# Substitutions in a nanobody designed against a DUF4177 domain-containing protein

The target was a DUF4177 domain-containing protein from Gammaproteobacteria.

Target sequence (possibly one domain of the protein): MMYLVLEVQSTEHTDKCGQLNAWVNVPTHTAAMEILHEELSLEGWALINVVESNTTDETDYFPPCTSLDAFNEAKRGLLALRFL

Starting nanobody sequence, numbered sequentially: EVQLLESGGGLVQPGGSLRLSCAASGFTISRRFMSWVRQAPGKGPEWVSGINAYDGSTYYADSVQGRFTISRDNSKNTLYLQMNSLRAEDTAVYYCARGAGLGRLFSSSGSGLGSRGQGTLVTVSS

The two are predicted to dock like this:
Amino acid sequence: MMYLVLEVQSTEHTDKCGQLNAWVNVPTHTAAMEILHEELSLEGWALINVVESNTTDETDYFPPCTSLDAFNEAKRGLLALRFL
Amino acid sequence: EVQLLESGGGLVQPGGSLRLSCAASGFTISRRFMSWVRQAPGKGPEWVSGINAYDGSTYYADSVQGRFTISRDNSKNTLYLQMNSLRAEDTAVYYCARGAGLGRLFSSSGSGLGSRGQGTLVTVSS
Repeated sequence: MMYLVLEVQSTEHTDKCGQLNAWVNVPTHTAAMEILHEELSLEGWALINVVESNTTDETDYFPPCTSLDAFNEAKRGLLALRFL
Repeated sequence: EVQLLESGGGLVQPGGSLRLSCAASGFTISRRFMSWVRQAPGKGPEWVSGINAYDGSTYYADSVQGRFTISRDNSKNTLYLQMNSLRAEDTAVYYCARGAGLGRLFSSSGSGLGSRGQGTLVTVSS
């Protein structure tokens, strides 16, 4: 699974910026970026920068934790997004 | 106006097959990541399958891998889901969507789910 840290900007309110953690249940950075661009655009966000891009699996998490919840959400639903 | 219209659902026996269709209007599916999402009675929505805009790569939930095939016909602006080896747990209302189709989980805008159709019911029962 891919884990990314993104900088995003609201397309509706261009003074709103943020950092976003993303879990995407695909094996490659390229596939994850294609899915993220589409999903962010539908949610009213523009992707500004990729701060971090890594692979992750369930062994990186010690339950109970909110990051494991996001990981499991992405396993079921393709992706999970969390604002910092 | 964006519209998505699902069809092809019905009653089928376990082990049977169905093909779902999703006619899209108001946008062009060939440049989008498109998904099928399903919702079983009394459960939350579940992402089933997706197809990538650029290279045509297909993605499947583990629960349907090897049984379902997503495809599209760009000339008809239509998304398809071929469902084979159907099981009782596949019983759900099936929706097509842009992106992952679960935008309400992130839902600061709400626009991702506001244009989905009524869906098409698939019932797998002996």

All structures and outcomes reported here were predicted by computation, and none was measured in an experiment.

1. The substitution Phe106→Leu altered a residue in the binder's CDR3 loop that lay against target Trp45, Leu81 and Phe83. It was computed to be neutral, and the starting nanobody remained the parent sequence. Leucine touched only target Phe83, which suggested that the ring's wider contacts added little.

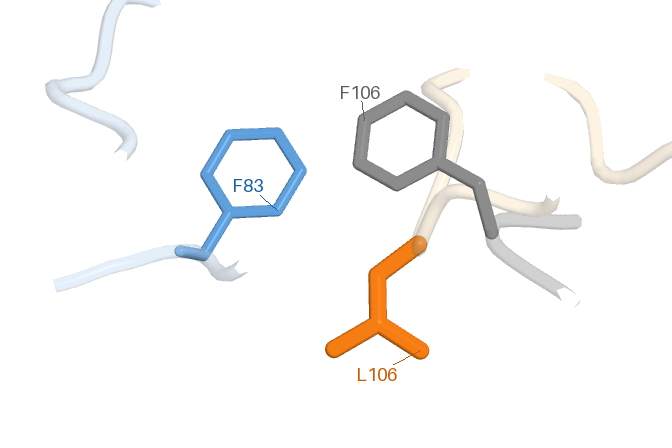
Phe106→Leu near target Phe83, with the earlier binder overlaid on the new pose, the old side chain in gray, the new one in orange and the target residue in blue. Throughout, dashed lines are the polar contacts of just the one model drawn; the text counts only contacts that most of the models share.

2. Gly99→Lys added a long, charged side chain in CDR3, where glycine had only grazed target Glu38, Glu39 and Leu42. The calculation disfavored the design, and it was set aside. No reliable binding pose emerged. The nearby glutamates might have suited a positive charge, but the site may have lacked room for lysine or needed glycine's flexibility.

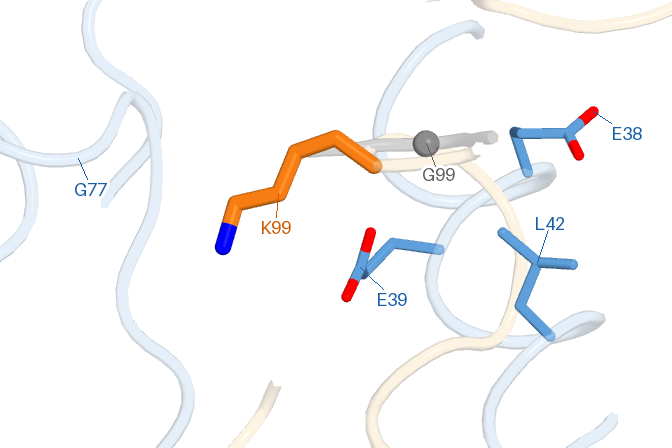
Gly99→Lys superimposed on the parent's pose, with target Glu38, Glu39, Leu42 and Gly77.

3. Arg32→His replaced a CDR1 residue that formed a salt bridge with target Glu38. This design was favored by the calculation and became the parent sequence. Histidine both hydrogen-bonded to Glu38 and rested against it, while binder Tyr59 gained contact with target Ala31. The compact ring may have fitted against the target helix better than the long arginine.

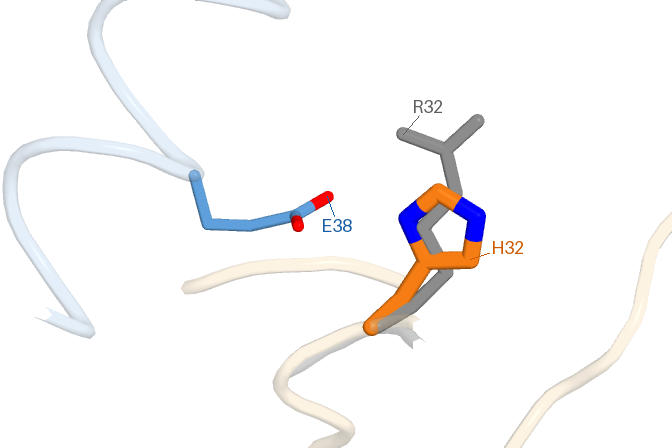
Arg32→His beside target Glu38.

4. In CDR2, Asn52→Leu removed an amide that touched and hydrogen-bonded to target Glu34. The substitution was computed to be highly favorable and was carried forward. Leucine lay against target Ala31, Glu34 and Ile35, and covering this partly nonpolar helix face probably outweighed the lost hydrogen bond. A close approach of like charges between binder Asp55 and target Glu34 also disappeared. Binder Trp47, however, lost a backbone hydrogen bond to target Arg76, and binder Tyr59 lost contact with target Ala31.

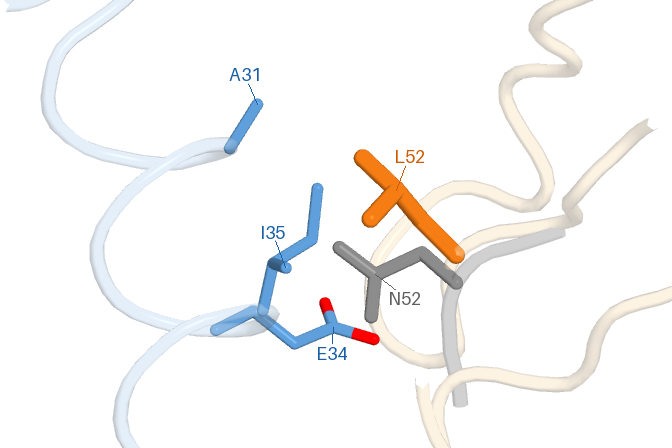
Asn52→Leu with target Ala31, Glu34 and Ile35.

5. Phe106→Leu was applied to the new parent sequence, in which the phenylalanine contacted target Glu43, Trp45, Leu81 and Phe83. The calculation showed no clear preference, so phenylalanine stayed. Leucine kept those partners and reached target Leu20, and binder Leu105 met target Glu39. The added contacts evidently brought no net benefit.

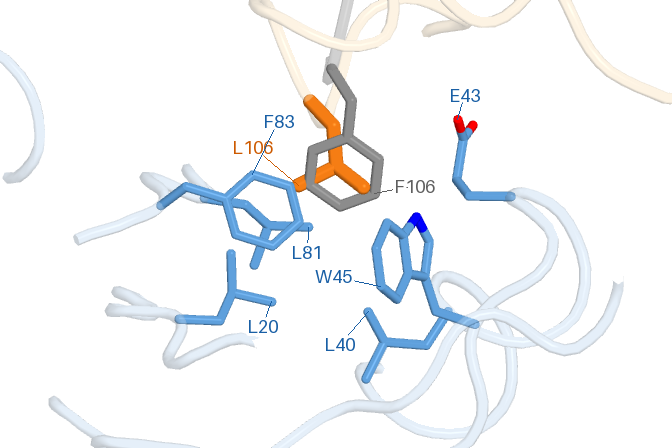
Phe106→Leu among target Leu20, Leu40, Glu43, Trp45, Leu81 and Phe83.

6. Phe33→Tyr added a hydroxyl to a CDR1 ring that sat against target Ile35, Glu38 and Leu78. The design was strongly disfavored by the calculation and was dropped. Tyrosine touched the same residues, so the contacts did not explain the result. One possibility was that a polar hydroxyl was costly to bury beside the target's isoleucine and leucine.

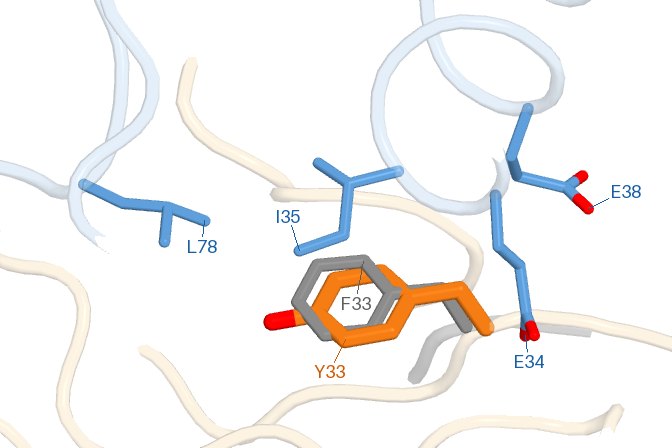
Phe33→Tyr with target Glu34, Ile35, Glu38 and Leu78.

7. Tyr54→Arg changed a CDR2 residue that made a backbone hydrogen bond with target Glu34. Computed to be favorable, it joined His32 and Leu52 in the parent sequence. Arginine formed a salt bridge with Glu34 and a backbone hydrogen bond with target Glu38, and the pose shifted. New backbone hydrogen bonds linked binder Phe33 to Glu38, and binder framework residues Pro45 and Trp47 to target Arg76. Binder His32 lost its contacts with Glu38, and Phe33 no longer packed against that glutamate. A positive charge probably complemented this acidic stretch of helix.

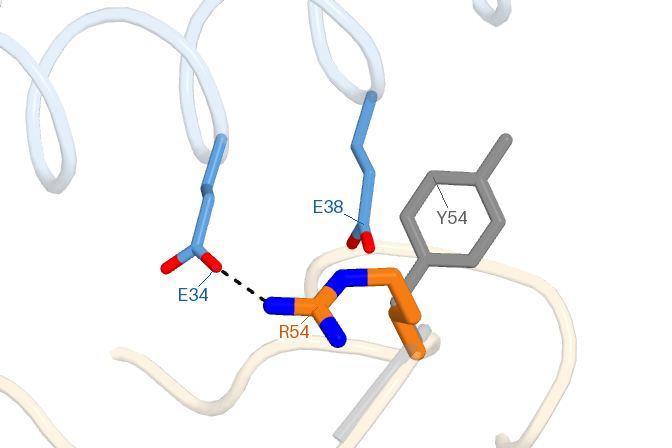
Tyr54→Arg near target Glu34 and Glu38, with the earlier binder overlaid on the new pose.

8. Phe106→Leu was next made in the Arg54-containing parent sequence, where the ring met target Glu43, Leu81 and Phe83. The design was neither favored nor disfavored and was not adopted. Leucine stayed against Leu81 and Phe83 and made a backbone hydrogen bond with target Trp45. Either hydrophobic side chain appeared acceptable beside these strands.

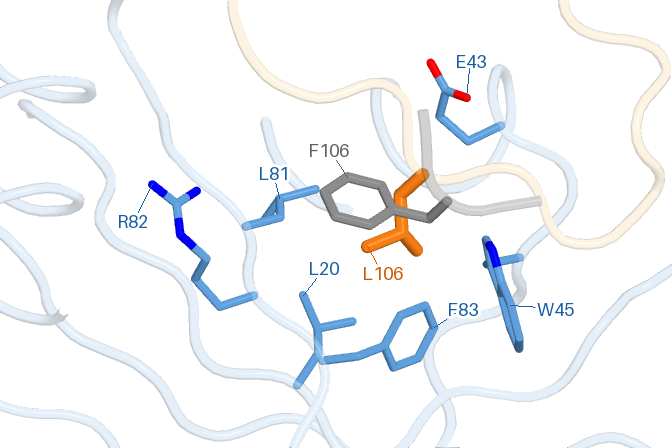
Phe106→Leu with target Leu20, Glu43, Trp45, Leu81, Arg82 and Phe83.

9. Leu52→Asn restored the starting residue where the binder's leucine now contacted target Glu34, Ile35 and Glu38. The calculation strongly disfavored the reversal, and leucine was retained. Asparagine touched and hydrogen-bonded to Glu34 but did not reach Ile35. In a shifted pose, binder His32 and Arg98 engaged target Glu38, while binder Pro45, Ala53 and Arg54 lost backbone hydrogen bonds to the target. Together with design 4, this pointed to the value of nonpolar packing at position 52.

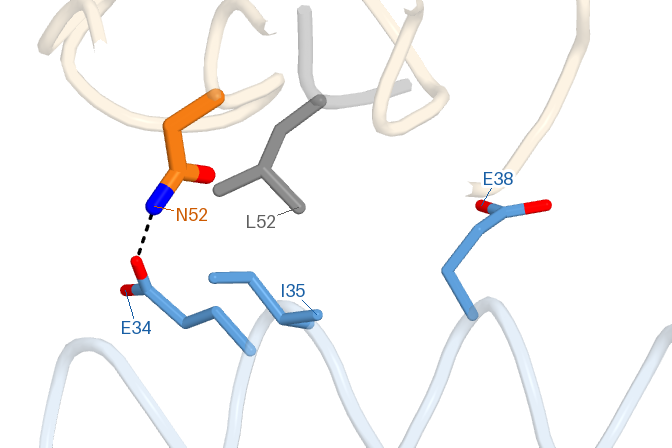
Leu52→Asn beside target Glu34, Ile35 and Glu38.

10. Arg54→Lys exchanged the binder residue that held a salt bridge to target Glu34 and a backbone hydrogen bond to target Glu38. The computed outcome was essentially unchanged, and arginine stayed. Lysine kept the backbone bond without the salt bridge, suggesting that positive charge near the glutamates mattered more than one particular ion pair.

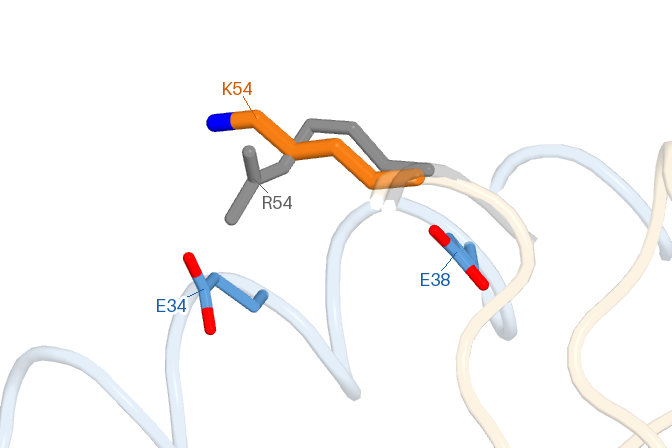
Arg54→Lys beside target Glu34 and Glu38.

11. Ala100→Leu enlarged a CDR3 residue that touched target Leu79 and made a backbone hydrogen bond with target Glu39. This was computed to be unfavorable and was not kept. Leucine preserved both interactions and added packing against target Glu39 and Leu78, but the pose moved. Binder Phe33, Pro45 and Trp47 lost their backbone hydrogen bonds to the target, while binder His32 and Phe33 settled back against target Glu38. The extra bulk may have pushed the binder out of its previous seating.

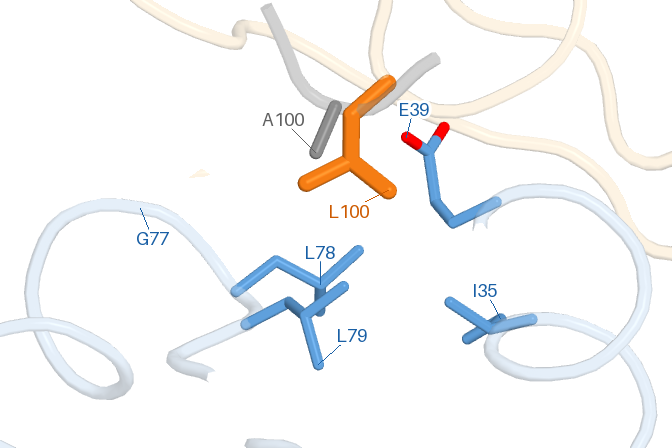
Ala100→Leu with target Ile35, Glu39, Gly77, Leu78 and Leu79.

12. Phe33→Asn put a small amide in CDR1, where phenylalanine lay against target Ile35 and Leu78 and had a backbone hydrogen bond to target Glu38. The design was computed to be highly unfavorable and was discarded. Its pose was too uncertain for contacts to be assigned. Taken with design 6, the result suggested that this site preferred a large, wholly nonpolar side chain.

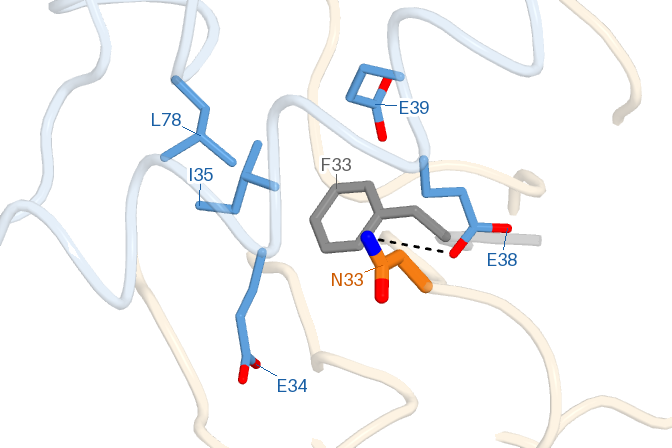
Phe33→Asn with target Glu34, Ile35, Glu38, Glu39 and Leu78.

13. Leu52→Arg introduced a positive charge where the binder's leucine rested on target Glu34, Ile35 and Glu38. It was heavily disfavored by the calculation, leaving the parent sequence unchanged. Arginine touched target Ala31 and Glu34 and formed a salt bridge with the latter. The pose shifted, bringing binder His32 and Phe33 against Glu38 but costing binder Phe33, Pro45 and Ala53 their backbone hydrogen bonds to the target. Like asparagine, arginine missed Ile35, and charge pairing apparently could not replace that hydrophobic contact.

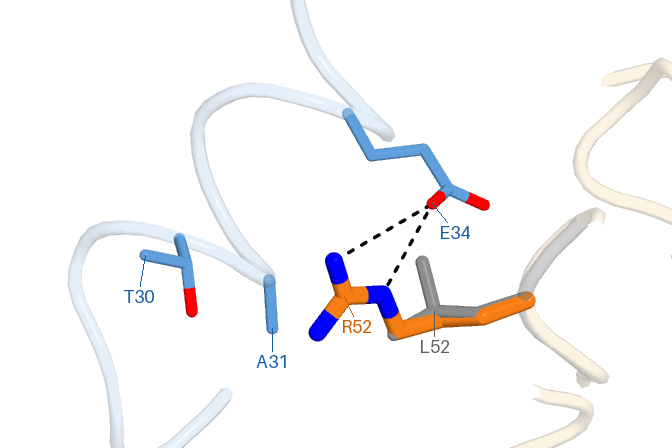
Leu52→Arg near target Thr30, Ala31 and Glu34, with the earlier binder overlaid on the new pose.

14. Arg104→Ser shortened a CDR3 residue that had only marginal contact with target Glu73. The calculation was indifferent to the substitution, which was not carried forward. Serine made no consistent contact with the target, and the position probably contributed little to the interface.

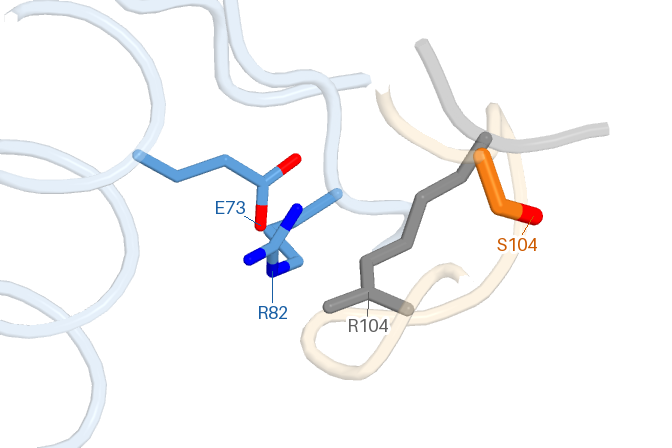
Arg104→Ser with target Glu73 and Arg82.

15. Arg54→Asp reversed the charge of the binder residue that paired with target Glu34 and made a backbone hydrogen bond with target Glu38. The design was disfavored by the calculation and set aside. Aspartate formed a backbone hydrogen bond with Glu34 but brought its own negative charge close to that glutamate. The pose shifted, with the same gains and losses elsewhere as in design 11. Replacing attraction with repulsion was the likely cause.

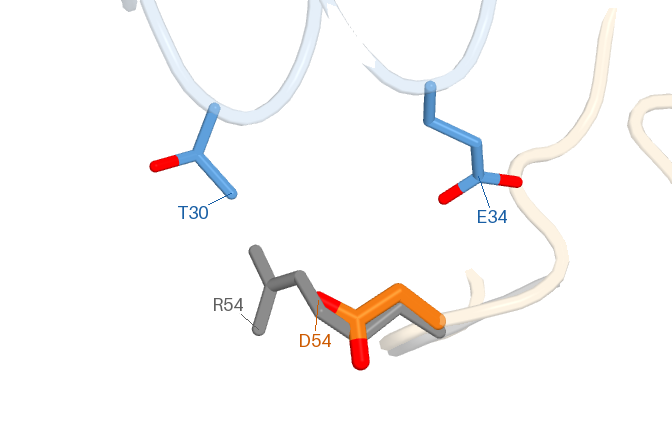
Arg54→Asp near target Thr30 and Glu34, with the earlier binder overlaid on the new pose.

16. Phe106→Met placed a flexible side chain where the binder's ring contacted target Glu43, Leu81 and Phe83. The result was computed to be neutral, and the parent sequence stood. Methionine had no stable target contact, which strengthened the inference that packing at position 106 was largely dispensable.

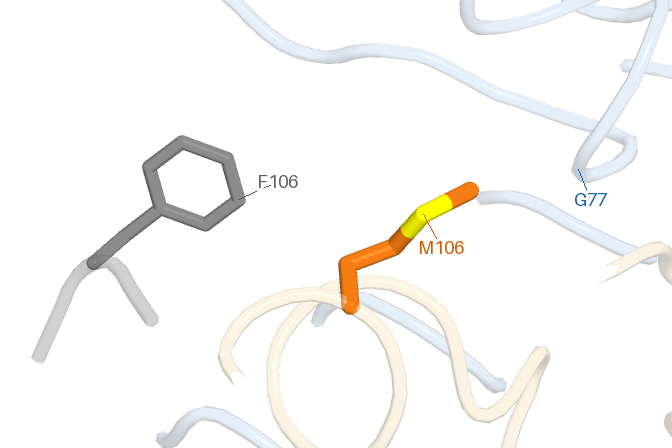
Phe106→Met and target Gly77, with the earlier binder overlaid on the new pose.

17. Arg54→Trp set a large, uncharged ring at the binder position that had a salt bridge to target Glu34 and a backbone hydrogen bond to target Glu38. The calculation disfavored it, and arginine was retained. Tryptophan lay against target Thr30 and Glu34 and hydrogen-bonded to Glu34. The pose shifted, and contacts elsewhere changed as in designs 11 and 15. Additional packing seemed unable to make up for the missing positive charge.

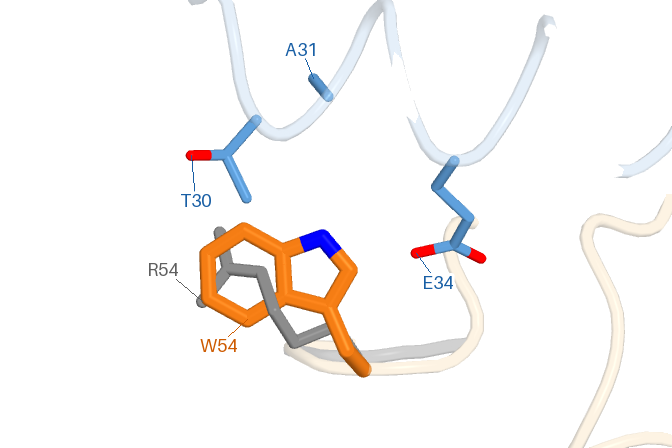
Arg54→Trp near target Thr30, Ala31 and Glu34, with the earlier binder overlaid on the new pose.

The best design overall was design 7, which carried Arg32→His + Asn52→Leu + Tyr54→Arg. The calculation strongly favored it over the starting nanobody, and its interface was predicted with confidence.

Final sequence: EVQLLESGGGLVQPGGSLRLSCAASGFTISRHFMSWVRQAPGKGPEWVSGILARDGSTYYADSVQGRFTISRDNSKNTLYLQMNSLRAEDTAVYYCARGAGLGRLFSSSGSGLGSRGQGTLVTVSS

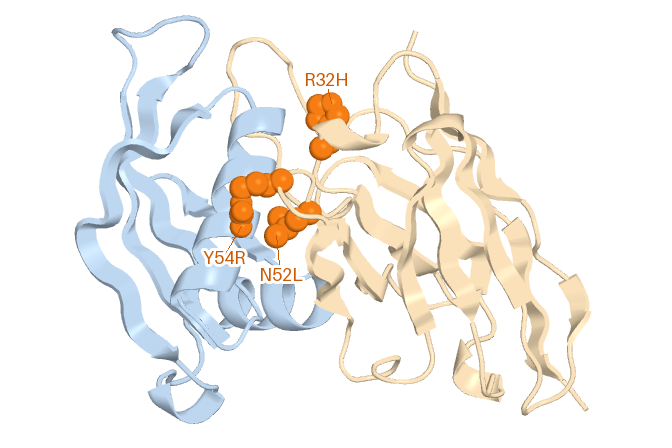
The whole final complex, with the target in pale blue, the binder in pale orange and the side chains changed by Arg32→His + Asn52→Leu + Tyr54→Arg as orange spheres.

Against this target, the predictions favored a binder that covered target Ile35 and Leu78 with nonpolar side chains and placed a positive charge near target Glu34 and Glu38. Binder Phe33 and Leu52 appeared to carry the hydrophobic contact, and either arginine or lysine at position 54 supplied the charge. Histidine was favored over arginine at binder position 32, although its direct contacts disappeared once Arg54 was present. Backbone hydrogen bonds from binder Phe33, Ala53 and Arg54 to target Glu38, and from binder Pro45 and Trp47 to target Arg76, accompanied the preferred pose.

The predictions argued against polar or charged side chains at binder positions 33 and 52, and against acidic or aromatic ones at 54. They also favored keeping binder Gly99 and Ala100 small, though only one replacement was examined at each, whereas positions 104 and 106 tolerated the substitutions tried. A new salt bridge or wider packing was not sufficient in itself: arginine paired with target Glu34 from either binder position 52 or 54, but was favored only at 54, where it left the contact between binder Leu52 and target Ile35 intact.